Scientist: The target is a muconolactone isomerase domain-containing protein from Actinomycetes: MRMMLRLQVPAEAGSQAMRAGRIGPLMQDLMKRVQPEAAYFHEQNGMRGASIVFDLESPALMPAIAEPLYQELGATVEFLPVMNMEDMQQALAEVQPDS

The starting binder is an antibody Fv, numbered sequentially along each chain: VH: QVQLVQSGAEVKKPGASVKVSCKASGYNVTRYYTEWVRQAPRQGLEWMGEINPLFDLIRLNQKFKDRVTMTRDTSTSTVYMELSSLRSEDTAVYYCARNAPRLPFDYWGQGTLVTVSS VL: DIVMTQTPLSLSVTPGQPASISCRSSQSLLGSDGFTYLYWYLHKPGQPPQLLIYEVSNRLSGVPDRFSGSGSGTDFTLKISRVEAEDVGVYYCMQDLEPPDTFGGGTKVEIK

Predicted structure:
């Protein structure tokens, strides 16, 4: 299932992780864990964050993906099912018979 | 199937470089890390490093950091490993392998023998 | 670097008899995500290595049920309940909890 992982890191926890040199290794571990199709890094509400799109093979994997982010960054983590353009085209074909 | 096909055996002199190719088929090479592992004669397996071809993210075993370059050509589904300043102890079979989520090294290339001799 | 120590270095086994291979890590392989990052590979002569067991005890699809993995923390075991001729080769444990990924020294399994 195509999934978007969204995370935000509280400003002080993120600054502590940056000073400790932990952000790079944590992001590489996350990227290896989920092997995404797209990744965007941003600042939102004064907090460092990321939006990462990947194939989630089972909902049972969500806690394992999120737990290092909780423990190492104190991050908030959200999982959102998403569609790319091809998925959206398929969805529209299913609901528009004979269009 | 998933298949990784490596370039052929090479004979090199000390101080030269070698570039080994790894062509992926049966899967999208940009969706997986590609790993490099070598085995010297009568020795065990040694991890050299890894690349994410989509983001060009690379991690290297520090033993090789200054001598290994990893690159990719996503248009040909090919990943490359180049080892420079070759020594006789670099004589080994070099493998590429795919790393899937929770299944590291789930598929391996056939291996490339690199012989370093005077 | 996490050091992986395998024992024994070699086994000579009568066909149909059990075999047991030990792997110890220099530190716990339990990740903060609750998974234990320990894997077993078989390297048959003339073939590339193949994955047998992932995350301590899970057999990869197509691996016979005579192979079983067990252990926790730093101590792990691969068992073959009845060794067959096709099981000959060198067995490796591996960790990928922390880079560099490291392998055990290998255990050669032969038929008597």
């Amino acid at each position: 299932m195509r999934m978007m992982l969204r995370l935000q890191v509280p400003a002080e926890a993120g600054s502590q992780a940056m000073r400790a040199g932990r952000i790079g290794p944590l992001m590489q571990d996350l990227m290896k864990r989920v092997q995404p199709e797209a990744a965007y890094f941003h600042e939102q509400n004064g907090m460092r964050g990321a939006s990462i799109v990947f194939d989630l093979e089972s909902p049972a994997l969500m806690p394992a993906i999120a737990e290092p982010l909780y423990q190492e960054l104190g991050a908030t983590v959200e999982f959102l099912p998403v569609m790319n353009m091809e998925d959206m085209q398929q969805a529209l074909a299913e609901v528009q018979p004979d269009s | 199937q998933v298949q990784l096909v490596q370039s052929g055996a090479e004979v090199k002199k000390p101080g030269a470089s070698v570039k080994v190719s790894c062509k992926a088929s049966g899967y999208n090479v940009t969706r997986y890390y590609t790993e490099w592992v070598r085995q010297a004669p009568r020795q065990g397996l040694e991890w050299m490093g890894e690349i994410n071809p989509l983001f060009d993210l690379i991690r290297l075993n520090q033993k090789f950091k200054d001598r290994v370059t990893m690159t990719r050509d996503t248009s040909t589904s090919t990943v490359y490993m180049e080892l420079s300043s070759l020594r006789s102890e670099d004589t080994a079979v070099y493998y590429c392998a795919r790393n899937a989520p929770r299944l590291p090294f789930d598929y391996w290339g056939q291996g490339t023998l690199v012989t370093v001799s005077s | 670097d996490i050091v992986m120590t395998q024992t024994p270095l070699s086994l000579s086994v009568t066909p149909g008899q059990p075999a047991s291979i030990s792997c110890r890590s220099s530190q716990s392989l339990l990740g903060s995500d609750g998974f234990t990052y320990l894997y077993w590979y078989l390297h048959k002569p003339g073939q590339p290595p193949q994955l047998l067991i992932y995350e301590v005890s899970n057999r990869l699809s197509g691996v016979p049920d005579r192979f079983s993995g067990s252990g926790s923390g730093t101590d792990f075991t691969l068992k073959i309940s009845r060794v067959e001729a096709e099981d000959v080769g060198v067995y490796y444990c591996m960790q990928d909890l922390e880079p560099p990924d490291t392998f055990g020294g290998g255990t050669k399994v032969e038929i008597k």

Where do they meet?

Colleague: Mainly along target Q28 to A39, which runs from a helix through a loop into a strand, and at helical target residues L61, A64 and P68. The heavy chain covers most of the first stretch, while the light chain reaches target K32, R33, A64 and P68. All structures and outcomes here are predictions, with no experiment behind them.

Scientist: What do heavy-chain L54R and light-chain G31Y do?

Colleague: Computed binding goes up, and both enter the parent sequence. The arginine rests against target E37 as leucine does, but adds a hydrogen bond to its backbone. The tyrosine reaches target R33 and P68, where glycine has no lasting contact. Either mutation could supply the gain.

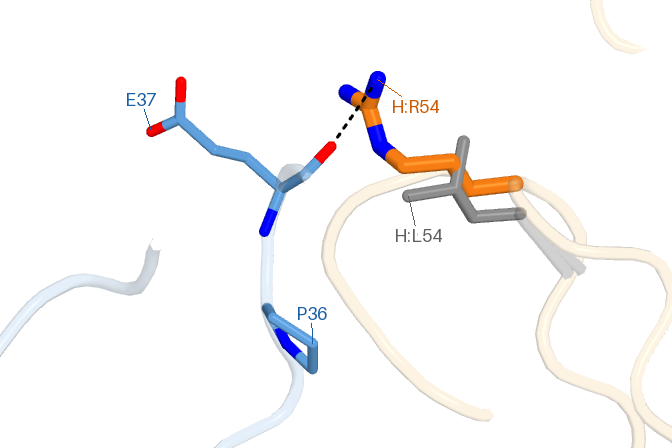
Heavy-chain L54R beside target P36 and E37, with the old side chain gray, the new one orange and target residues blue. Dashes in these pictures mark polar contacts in a single prediction; the text goes by what most predictions agree on, which may be fewer bonds.

Scientist: What about heavy-chain Y33R and A100H?

Colleague: The variant scores far below the parent sequence and has no reliable pose. The tyrosine lies against target M31, K32 and Q35, while the alanine only grazes Q35. An arginine near that lysine may be repelled, or histidine may crowd the loop.

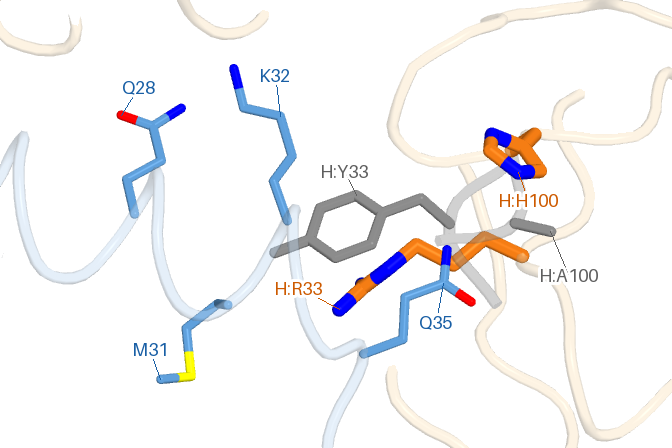
Heavy-chain Y33R and A100H with target Q28, M31, K32 and Q35.

Scientist: And heavy-chain R54N with light-chain L97I?

Colleague: The predicted effect is neutral, so the parent sequence stays. Asparagine keeps the hydrogen bond to the backbone of target E37, and isoleucine keeps leucine's backbone bond to target R33. A positive charge seems unnecessary at heavy-chain 54.

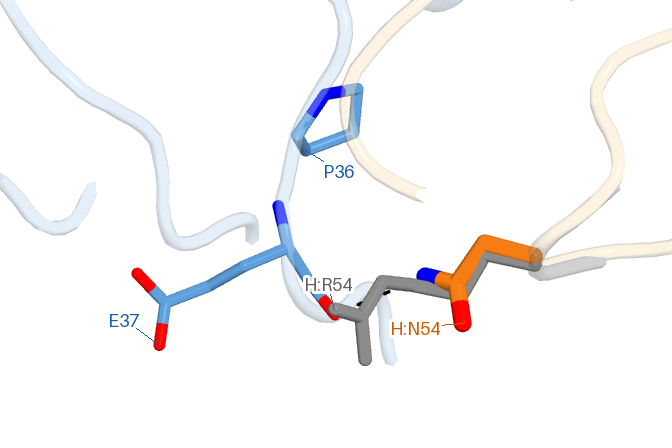
Heavy-chain R54N with target P36 and E37.

Scientist: How do heavy-chain N52F and I58T fare?

Colleague: They give a better predicted binder, and both are carried forward. Unlike the asparagine, phenylalanine settles against target Q35 and P36. Neither residue at heavy-chain 58 holds a contact, so a ring covering the loop is the likelier cause, though no variant isolates it.

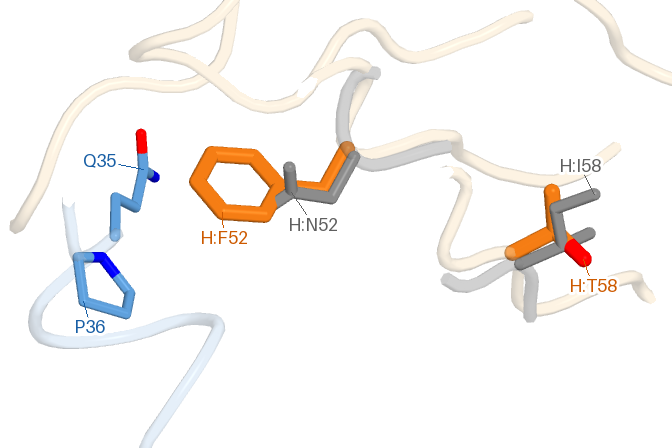
Heavy-chain N52F and I58T with target Q35 and P36.

Scientist: What happens with heavy-chain F55I and A100T?

Colleague: Computed binding goes down. Phenylalanine covers target P36, A38 and A39, which isoleucine only brushes. Threonine, like alanine, hardly reaches target Q35. Nearby hydrogen bonds to target Q35 and E37 also disappear, suggesting a looser fit along the loop.

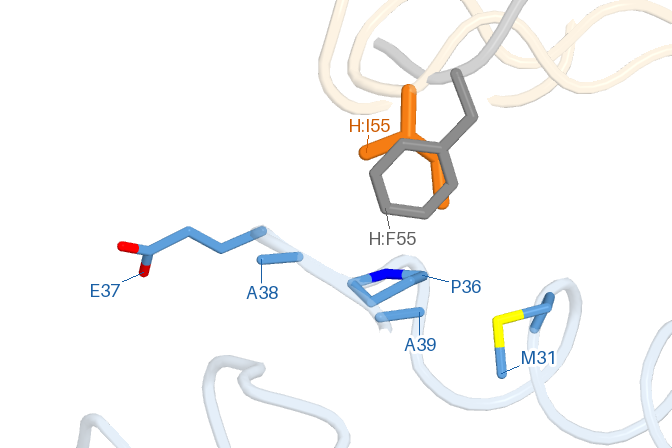
Heavy-chain F55I with target M31 and P36 through A39.

Scientist: And heavy-chain F55V with light-chain F35I?

Colleague: The predicted effect is strongly negative. Valine gives up the packing against target P36, A38 and A39, and isoleucine only skims target A64. Heavy-chain R102 also leaves target L61. These smaller, branched side chains probably cannot reach as far as the rings.

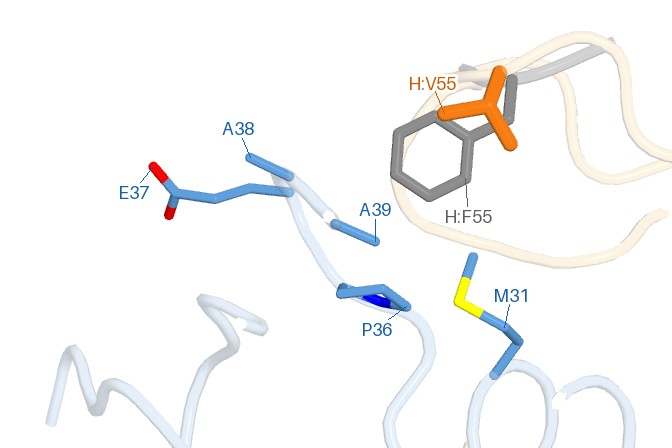
Heavy-chain F55V with target M31 and P36 through A39.

Scientist: What of heavy-chain R31V with light-chain Y31L?

Colleague: That is a much poorer predicted binder. Valine cannot form arginine's salt bridge with target E37. Leucine loses the tyrosine's packing against target R33 and P68, along with the hydrogen bond it makes to target D29 in the parent sequence. Both losses may matter.

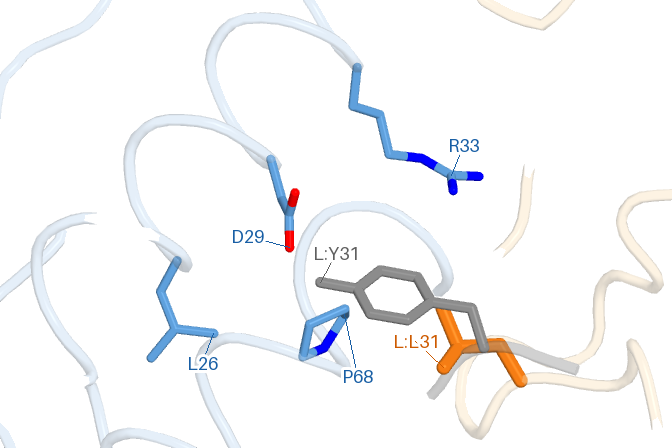
Light-chain Y31L with target L26, D29, R33 and P68.

Scientist: How about heavy-chain F52L with light-chain D96K?

Colleague: It scores far lower and cannot be placed on the target with confidence. The mutations remove the ring over target Q35 and P36 and a salt bridge to target K32. The charge reversal plausibly sets one lysine against another.

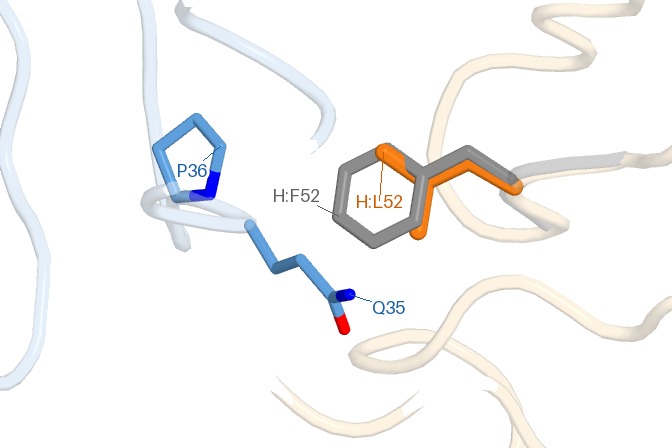
Heavy-chain F52L, overlaid on the parent's pose, with target Q35 and P36.

Scientist: What do heavy-chain Y33D and N99V do?

Colleague: They are computed to be highly unfavorable. Both positions keep their backbone hydrogen bonds to target Q35, but aspartate lacks tyrosine's packing against target M31 and K32. Uncovering those long side chains is a likely cost, although valine may contribute.

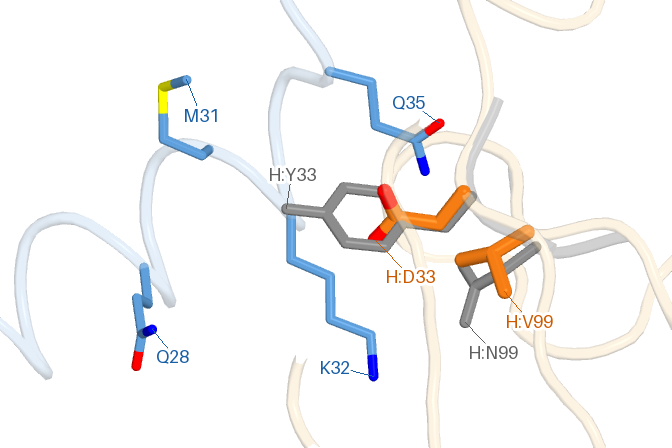
Heavy-chain Y33D and N99V with target Q28, M31, K32 and Q35.

Scientist: And light-chain Y31H and S32A?

Colleague: Computed binding is about level, and neither is kept. Histidine retains the hydrogen bond to target D29 and contact with P68, though not R33, while alanine gains contact with P68. Polar contacts elsewhere are both gained and lost, so the changes may cancel.

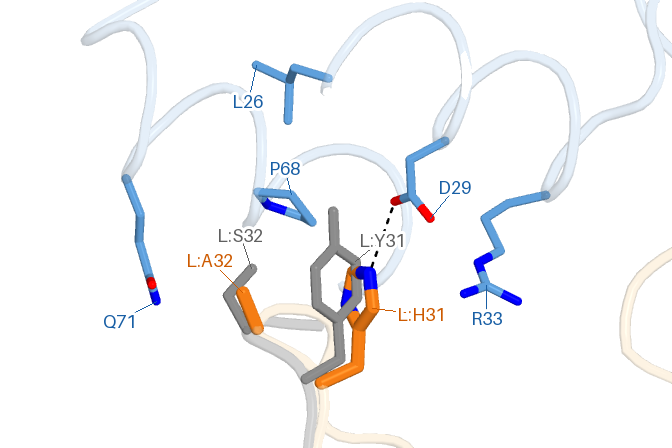
Light-chain Y31H and S32A with target D29, R33, P68 and Q71.

Scientist: What about heavy-chain N99Q with light-chain Y31G?

Colleague: The variant scores below the parent sequence. Glutamine keeps the backbone bond to target Q35 and adds packing against K32, but glycine forfeits the tyrosine's contacts with target D29, R33 and P68. That loss probably outweighs any gain.

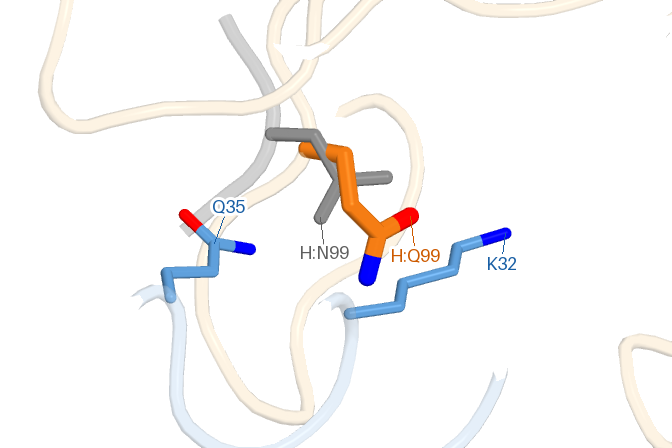
Heavy-chain N99Q with target K32 and Q35.

Scientist: How do heavy-chain F55L and R59W come out?

Colleague: Computed binding drops sharply. Leucine still meets target P36 and A38 but misses A39. Tryptophan lies against target G24, P25 and Q28, at the expense of arginine's salt bridge to target D29. Neighboring hydrogen bonds to target Q35 and E37 go too, and the added packing apparently cannot compensate.

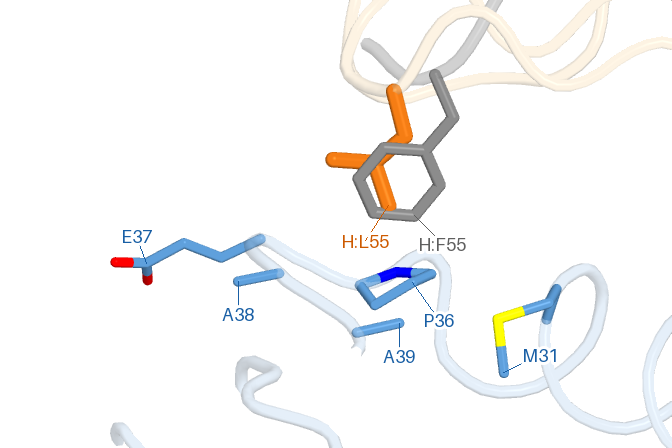
Heavy-chain F55L with target M31 and P36 through A39.

Scientist: And light-chain S32T and L97Y?

Colleague: They score about the same as the parent sequence, which stands. Threonine sits more firmly than serine against target P68 and Q71, while tyrosine, like leucine, only grazes target R33. The contacts do not explain why the extra packing brings no gain.

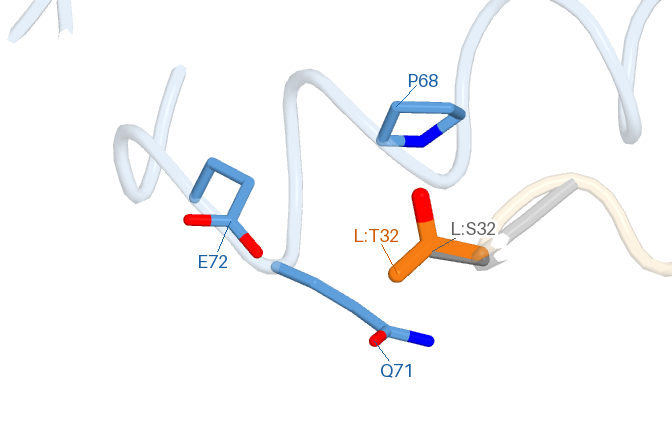
Light-chain S32T with target P68, Q71 and E72.

Scientist: What follows from heavy-chain R59M with light-chain Y31M?

Colleague: The predicted effect is negative. The heavy-chain methionine loses the salt bridge to target D29 and most contact with Q28. The light-chain methionine touches target D29 and P68 but lacks tyrosine's hydrogen bond and its contact with target R33. Nonpolar side chains probably suit that aspartate poorly.

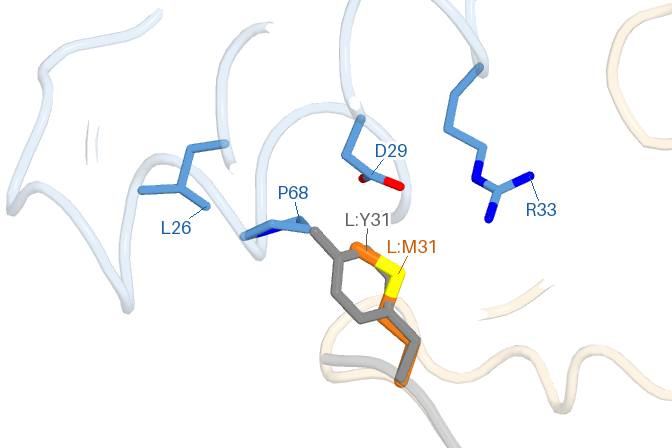
Light-chain Y31M with target L26, D29, R33 and P68.

Scientist: What about heavy-chain R54M and P101D?

Colleague: This is a far poorer predicted binder, with no dependable pose. The mutations remove the arginine that bonds to the backbone of target E37 and the proline resting on target Q35. Replacing proline with a charged residue might also reshape CDR-H3, but that is conjecture.

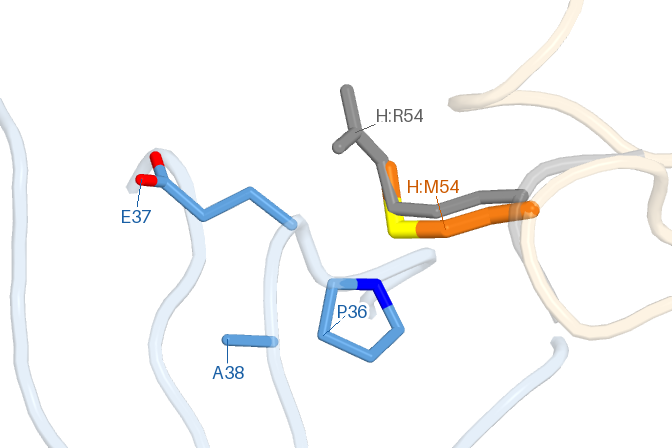
Heavy-chain R54M, overlaid on the parent's pose, with target P36, E37 and A38.

Scientist: And heavy-chain N28T and N99T?

Colleague: The pair is computed to be favorable, and both are kept. Heavy-chain 28 has no lasting contact either way, and heavy-chain 99 retains its backbone bond to target Q35. Light-chain Y31 gains a hydrogen bond to target R33, while heavy-chain Y33 loses its backbone bond to target Q35. These contacts leave the improvement largely unexplained.

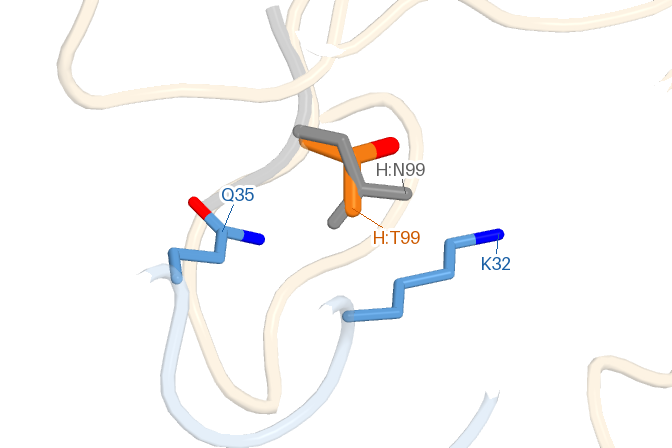
Heavy-chain N99T with target K32 and Q35.

Scientist: Which design is best overall?

Colleague: The one carrying heavy-chain N28T, N52F, L54R, I58T and N99T with light-chain G31Y. It scores far above the start, and its interface is confidently predicted: VH: QVQLVQSGAEVKKPGASVKVSCKASGYTVTRYYTEWVRQAPRQGLEWMGEIFPRFDLTRLNQKFKDRVTMTRDTSTSTVYMELSSLRSEDTAVYYCARTAPRLPFDYWGQGTLVTVSS VL: DIVMTQTPLSLSVTPGQPASISCRSSQSLLYSDGFTYLYWYLHKPGQPPQLLIYEVSNRLSGVPDRFSGSGSGTDFTLKISRVEAEDVGVYYCMQDLEPPDTFGGGTKVEIK

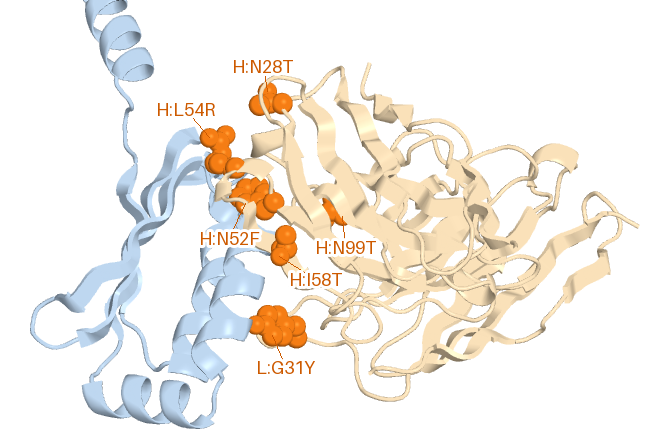
The final complex, with the target pale blue, the binder pale orange and side chains that differ from the start as orange spheres.

Scientist: So what does this target want from a binder?

Colleague: The predictions favor aromatic side chains at heavy-chain 33, 52 and 55, covering target M31 and Q35 through A39. At light-chain 31 they favor a ring that can hydrogen bond, tyrosine or histidine, beside target P68. Arginine or asparagine suits heavy-chain 54, and the best design has threonine at heavy-chain 99.

They also favor matched charges. Heavy-chain E35 and E50 and light-chain D96 and D101 surround target K32, heavy-chain R59 pairs with target D29, and heavy-chain R31 pairs with target E37 in some models.

The mutations come in pairs, so individual roles remain inferences. With that caution, the predictions argue against swapping the interface rings for aliphatic or charged residues, adding positive charge beside target K32, making those arginines nonpolar, or replacing heavy-chain P101 with an acid.